# Side-chain replacements in a minibinder against glycine cleavage system H protein

A surface that mixes nonpolar side chains with carboxylates poses a chemical problem: a binder must cover the former without leaving the latter deprived of water or polar partners. This site on bacterial glycine cleavage system H protein, formed largely by strands and loops, presented that problem to a 76-residue helical minibinder.

Target sequence: MNNTPDHLRYATSHEWALLNADGTVSVGITDHAQEALGDIVYLELPALNSRLERGQQAGIVESVKAASDIYAPISGTVIEVNDTLTEAPEGINSHPYDSWFYKLQPTDVKELDLLLDAAGYQASV

Starting binder sequence: SREELEAELQEHKRMARDFFKRVGDIRQELRELAAAGPSAENEGEAEKARERARIYKFHAGLELEKIEELKERLAQ

Co-folded model of the target and the binder:
Amino acid sequence: MNNTPDHLRYATSHEWALLNADGTVSVGITDHAQEALGDIVYLELPALNSRLERGQQAGIVESVKAASDIYAPISGTVIEVNDTLTEAPEGINSHPYDSWFYKLQPTDVKELDLLLDAAGYQASV
Amino acid sequence: SREELEAELQEHKRMARDFFKRVGDIRQELRELAAAGPSAENEGEAEKARERARIYKFHAGLELEKIEELKERLAQ
């Protein structure tokens, strides 16, 4: 029932990854994840310029019903953080696939091949 | 009124966000203490910081309870 765009890659921990035209990767959480969390009130994102390893805790989402860690879907350096989203985190509930959290410069773009496609993600939830 | 309830809801959301922000600042403080290396002084400071974070998390939780309460009233 949840929207799962075909052009994204997905972690089993419910992050989506978008390979941008400039070679960077945008990261957010899926429609399934935001629905399970409920109204999101706070988002903690990784520090700009920090290095993340694939699977490393990258941040925290706090909602009215739950808190959830978010994990880096691939290894890379944080080159951009969505400050507008942290000031108005309800955008994640409304438009989860437009609500990118941060962008990575990947260490190895081939790590995207380790992630699920839309069909694989749908099967896992 | 509905308008008054909506304003109240937004204020409690803002308060919850502020308390969580304080917890996040403390998480950064704890990372910095860990990077400075182990010592009795640093562990003492870390314990004080964790206690403050527990208090802010408790207050954030109270705000979340009010948010749920207001959402229920607005749904009526």
């Amino acid at each position: 029932m949840n929207n799962t765009p075909d052009h994204l890659r997905y972690a089993t921990s419910h992050e989506w990854a978008l390979l941008n035209a400039d070679g960077t990767v945008s990261v957010g959480i899926t429609d399934h994840a935001q629905e399970a969390l409920g109204d999101i009130v706070y988002l903690e994102l990784p520090a700009l310029n920090s290095r993340l390893e694939r699977g490393q805790q990258a941040g925290i989402v706090e909602s009215v019903k739950a808190a959830s860690d978010i994990y880096a879907p691939i290894s890379g350096t944080v080159i951009e953080v969505n400050d507008t989203l942290t000031e108005a985190p309800e955008g994640i509930n409304s438009h989860p696939y437009d609500s990118w959290f941060y962008k990575l410069q990947p260490t190895d773009v081939k790590e995207l091949d380790l992630l699920l496609d839309a069909a694989g993600y749908q099967a896992s939830v | 009124s509905r308008e008054e309830l909506e304003a109240e809801l937004q204020e409690h959301k803002r308060m919850a966000r502020d308390f969580f922000k304080r917890v996040g600042d403390i998480r950064q403080e704890l990372r910095e203490l860990a990077a400075a290396g182990p010592s009795a002084e640093n562990e003492g400071e870390a314990e004080k910081a964790r206690e403050r974070a527990r208090i802010y998390k408790f207050h954030a939780g109270l705000e979340l309870e009010k948010i749920e309460e207001l959402k229920e009233r607005l749904a009526q």

Binding was never measured; all structures and outcomes were computational predictions. Each candidate was made from, and compared with, the best design so far, called the template.

## 1. Arg27Met

Binder Arg27, in helix 1, formed a salt bridge with target Glu44 and lay against Ile60. The variant was expected to bind far more weakly than the template. It could not be placed reliably, possibly because methionine cannot pair with a carboxylate.

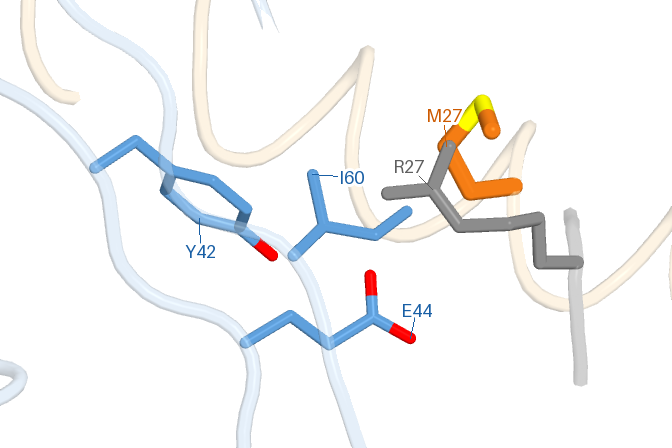
Arg27Met, with the old side chain gray, the new one orange, and target Tyr42, Glu44 and Ile60 blue. Here and below, any dashes link polar atoms that lie close in one sampled model; the discussion ignores those that don't recur across predictions.

## 2. Phe20Asp

Binder Phe20, in helix 1, rested against target Val41, Tyr42 and Glu62. The sequence containing Phe20Asp was predicted to bind far more loosely. No dependable arrangement emerged; aspartate probably sacrificed nonpolar contact while bringing like charge toward Glu62.

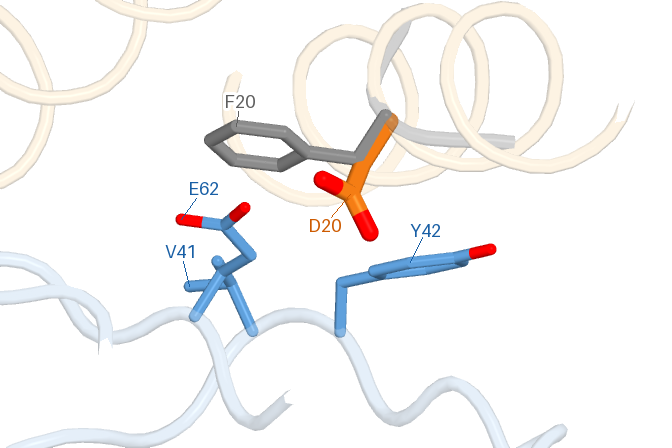
Phe20Asp overlaid on the earlier design's pose, with target Val41, Tyr42 and Glu62.

## 3. Phe20Tyr

This replacement added a hydroxyl to the binder ring touching target Val41, Tyr42 and Glu62. The complex was predicted to form far less readily. Tyrosine kept those partners, but binder Lys21 lost contact with target Tyr42. The hydroxyl may have been difficult to accommodate.

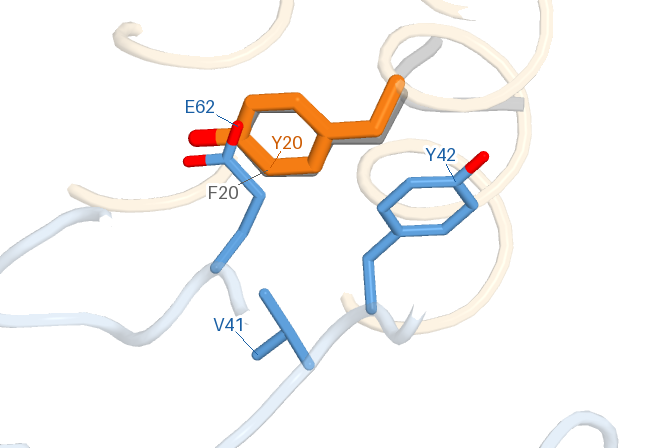
Phe20Tyr with target Val41, Tyr42 and Glu62.

## 4. Glu68Leu

Binder Glu68, in helix 2, leaned on target Val64. For Glu68Leu, predicted binding was higher, and this candidate became the template. Leucine retained the contact, presumably suiting the nonpolar valine better than a carboxylate had.

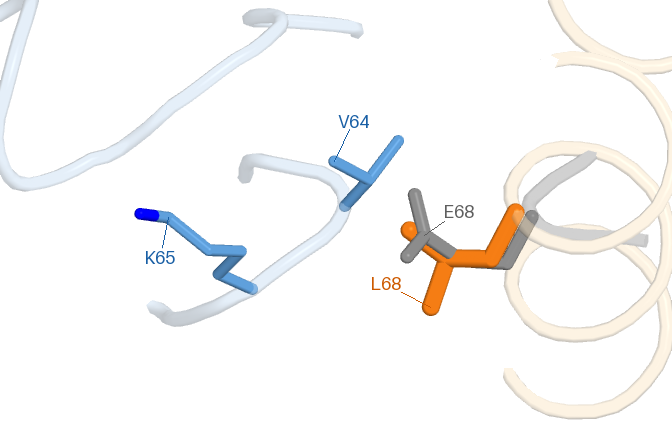
Glu68Leu with target Val64 and Lys65.

## 5. Phe20Leu

Leucine replaced the binder ring that met target Val41, Tyr42 and Glu62. Computed affinity worsened. Leu20 kept Tyr42 and Glu62 but missed Val41, suggesting that it filled the space incompletely. Binder Leu68 also lost target Val64, while binder Arg17 gained target Pro89.

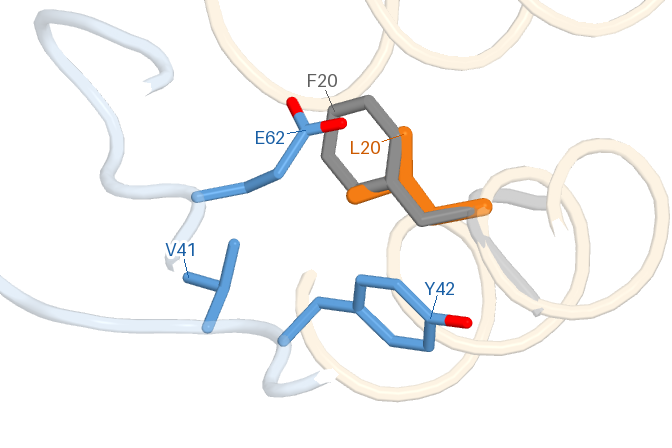
Phe20Leu with target Val41, Tyr42 and Glu62.

## 6. Gly24Ser

Binder Gly24, in helix 1, only grazed target Tyr42 and Glu44. The modelled complex was about as tight as that of the template, which was retained. Serine contacted both residues and hydrogen-bonded to Glu44, and binder Arg27 gained a salt bridge to target Glu62. These additions brought no evident benefit.

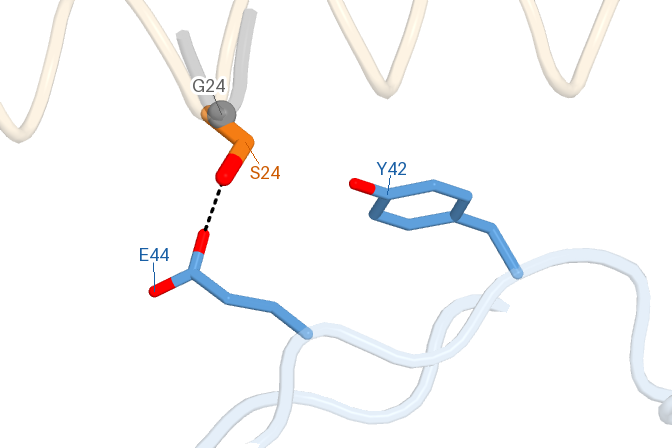
Gly24Ser with target Tyr42 and Glu44.

## 7. Ile67Val + Lys71Gln

In binder helix 2, Ile67 touched target Val64, and Lys71 formed a salt bridge with target Asp39. The variant was expected to bind more strongly and became the template. Val67 stayed against Val64, Gln71 hydrogen-bonded to Asp39, and binder Lys13 gained contact with target Val41. Neither replacement could be credited separately.

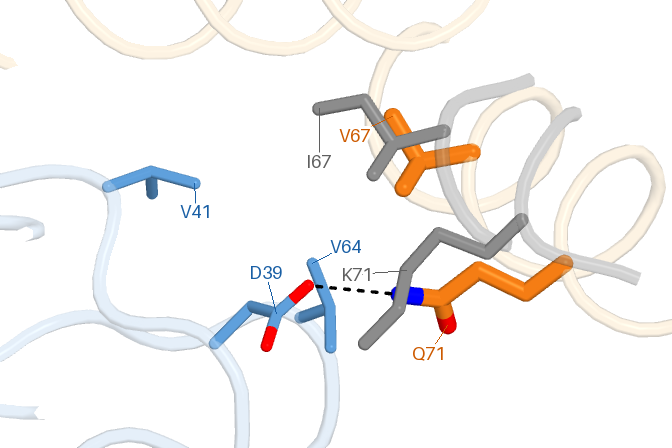
Ile67Val + Lys71Gln with target Asp39, Val41 and Val64.

## 8. Lys21Ile

Binder Lys21, in helix 1, made only marginal contact with target Tyr42. The sequence containing Lys21Ile was predicted to bind more tightly and was carried forward. Isoleucine settled against Tyr42, probably offering the ring a better nonpolar surface, although binder Arg17 lost contact with target Val41.

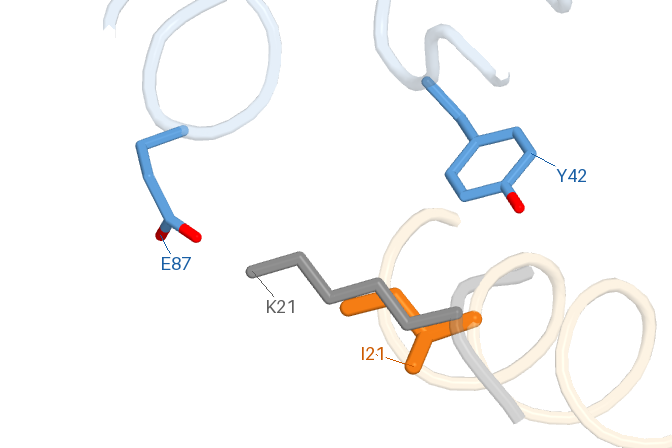
Lys21Ile with target Tyr42 and Glu87.

## 9. Ala46Glu

Binder Ala46, in helix 2, had no persistent target contact. Upon replacement, the complex was predicted to form about as readily, and the template stood. Glutamate likewise found no partner, which likely explained the result, though binder Arg17 regained target Val41.

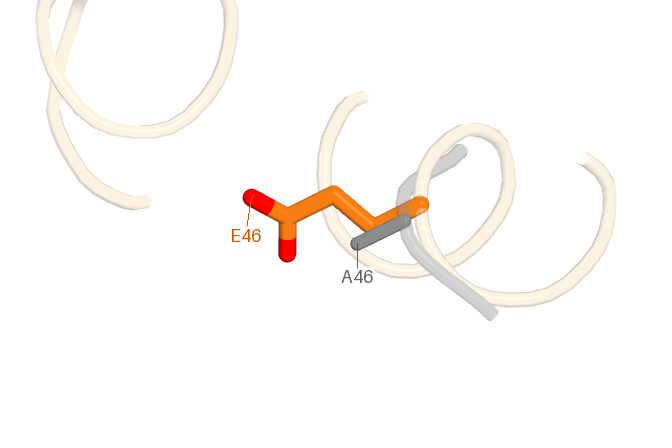
Ala46Glu, with no target residue near enough to draw.

## 10. Phe20Trp + Val67Ile

Binder Phe20 contacted target Val41, Tyr42 and Glu62, while binder Val67 met target Val64. For this pair, predicted binding was far lower, with no reliable placement. Tryptophan's bulk was a plausible cause, since earlier templates had accommodated Ile67, but it was not tested alone.

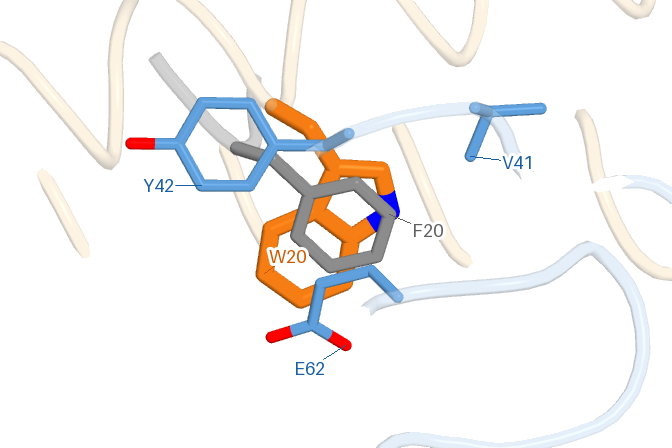
Phe20Trp with target Val41, Tyr42 and Glu62.

## 11. Ile21Ala + Arg27Met

Binder Ile21 lay against target Tyr42, and binder Arg27 engaged target Glu44 and Ile60. Computed affinity worsened sharply, leaving the binding geometry uncertain. Candidate 1 suggested that losing arginine could suffice; the share due to alanine remained unknown.

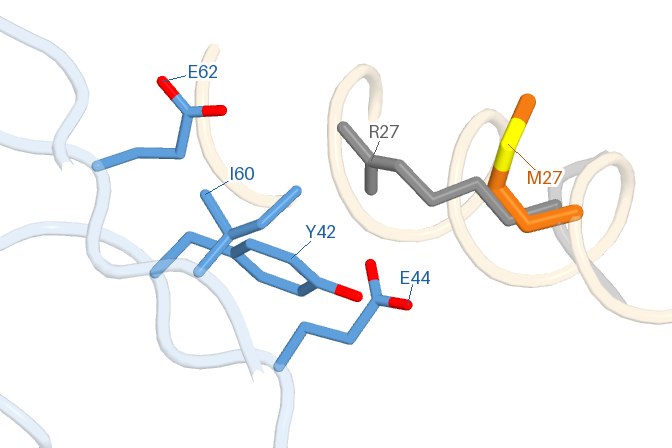
Arg27Met with target Tyr42, Glu44, Ile60 and Glu62.

## 12. Arg27Tyr + Leu64Ser

Binder Arg27 paired with target Glu44, while Leu64, in binder helix 2, covered target Val41 and Val64. The complex was predicted to be far less tight, and its arrangement was unresolved. Loss of either the charge pair or the nonpolar packing could have contributed.

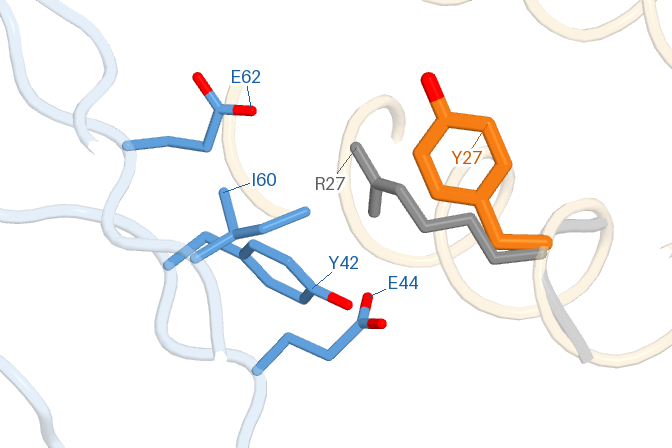
Arg27Tyr overlaid on the earlier design's pose, with target Tyr42, Glu44, Ile60 and Glu62.

## 13. Lys13Tyr

Binder Lys13, in helix 1, touched target Val41 and formed a salt bridge with Asp39. The variant was expected to bind much more weakly. Tyrosine contacted target Ile40 and Val41 and hydrogen-bonded to the Ile40 backbone. This apparently did not compensate for losing the salt bridge and the contact between binder Leu64 and target Val41.

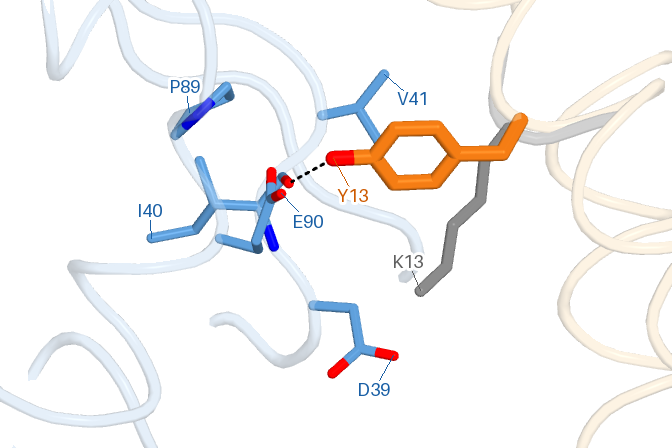
Lys13Tyr with target Asp39, Ile40, Val41, Pro89 and Glu90.

## 14. Arg27Met

This replacement recurred on the current template, where binder Arg27 still engaged target Glu44 and Ile60. The sequence was predicted to bind far more loosely. Again no trustworthy placement emerged, suggesting that the intervening gains could not substitute for arginine.

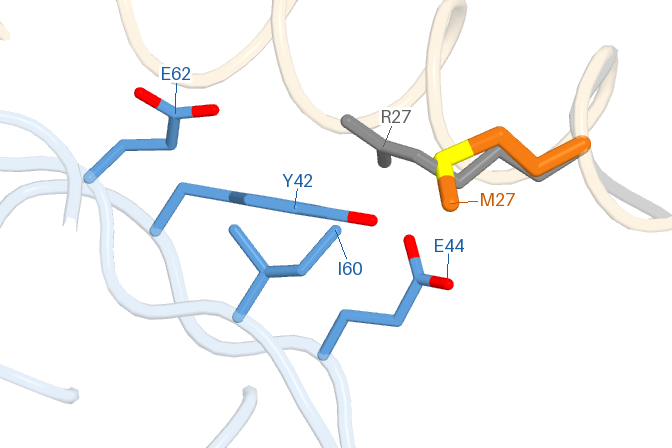
Arg27Met overlaid on the earlier design's pose, with target Tyr42, Glu44, Ile60 and Glu62.

## 15. Arg17His + Arg27Leu

In binder helix 1, Arg17 hydrogen-bonded to the backbone of target Thr86, and Arg27 paired with target Glu44. The complex was predicted to form far less readily, and its contacts could not be assigned. This matched the other Arg27 losses, although a histidine effect could not be excluded.

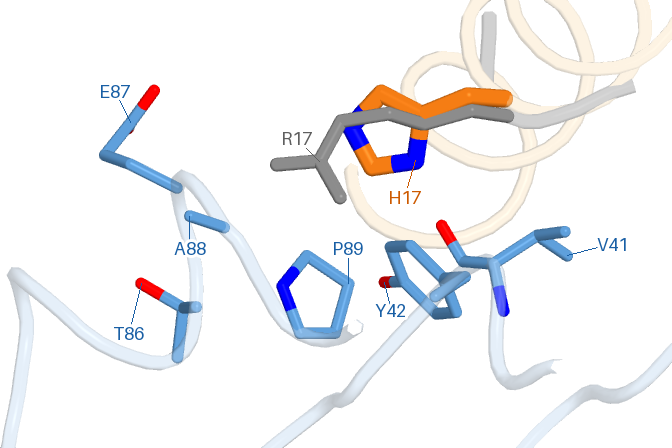
Arg17His overlaid on the earlier design's pose, with target Val41, Tyr42 and Thr86 through Pro89.

## 16. Gly24Ser + Pro38Ala

Binder Gly24 brushed target Tyr42 and Glu44; Pro38, in a binder loop, made no lasting target contact. For this pair, predicted binding was far lower. Serine hydrogen-bonded to both target residues and alanine stayed unengaged, so contacts did not explain the decline. Proline may have supported the loop's shape, but Gly24Ser had been tested alone only on an earlier template.

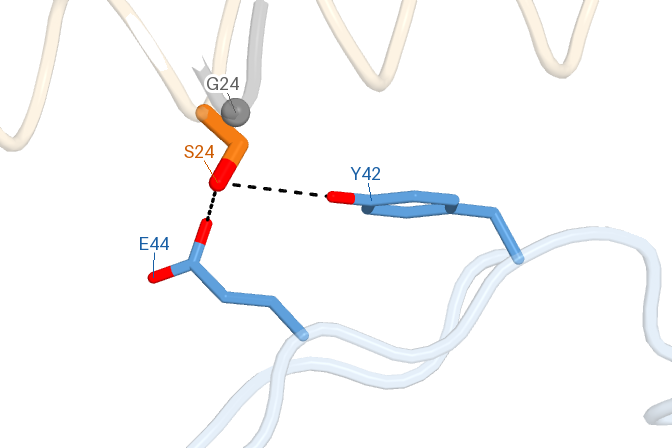
Gly24Ser with target Tyr42 and Glu44.

## 17. Phe20His

Histidine replaced the binder phenylalanine lying against target Val41, Tyr42 and Glu62. Computed affinity worsened greatly. No well-defined complex resulted, perhaps because the smaller, more polar ring matched this patch poorly.

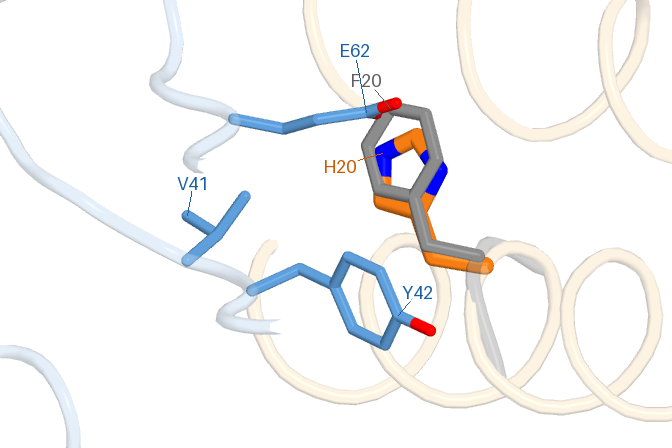
Phe20His with target Val41, Tyr42 and Glu62.

## 18. Arg17Asn

Binder Arg17 donated a hydrogen bond to the backbone of target Thr86. The modelled Arg17Asn complex was about as tight as that of the template, which was kept. Asparagine bonded instead to the backbone of target Val41, apparently an even exchange.

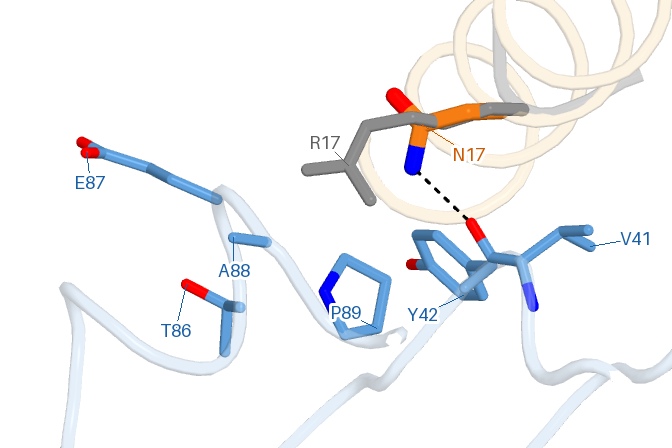
Arg17Asn with target Val41, Tyr42 and Thr86 through Pro89.

## Final design and preferences of the site

The best design was candidate 8, carrying Lys21Ile + Ile67Val + Glu68Leu + Lys71Gln. Its predicted binding far exceeded that of the starting design, and its interface was modelled with confidence.

Final binder sequence: SREELEAELQEHKRMARDFFIRVGDIRQELRELAAAGPSAENEGEAEKARERARIYKFHAGLELEKVLELQERLAQ

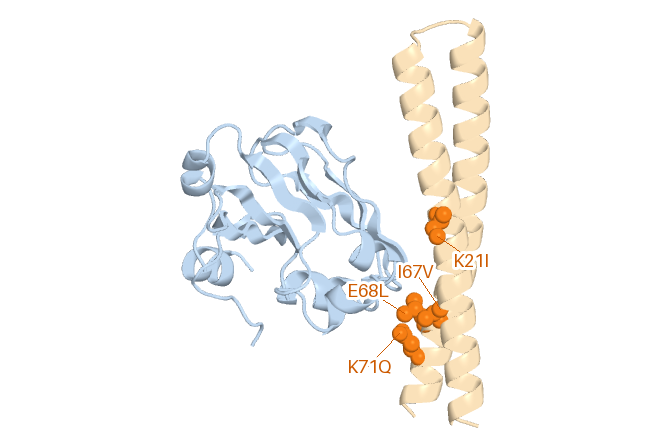
The final complex, with the target pale blue, the binder pale orange, and side chains differing from the start as orange spheres.

On binder helix 1, the predictions favored phenylalanine at position 20, against target Val41, Tyr42 and Glu62, and arginine at position 27, against target Glu44 and Ile60. They also favored binder Lys13 beside target Asp39 and nonpolar binder Ile21 on target Tyr42. On helix 2, they favored leucine over glutamate at position 68, joining binder Leu64 and Val67 around target Val64. Binder Val67 and Gln71, the latter bonded to target Asp39, were supported only as a pair.

Binder position 17 tolerated asparagine and position 46 tolerated glutamate, while extra hydrogen bonds from position 24 offered no predicted advantage. The predictions argued against altering the size or polarity of binder Phe20, and against placing uncharged side chains at binder positions 13 and 27, where positive charges met the target's carboxylates.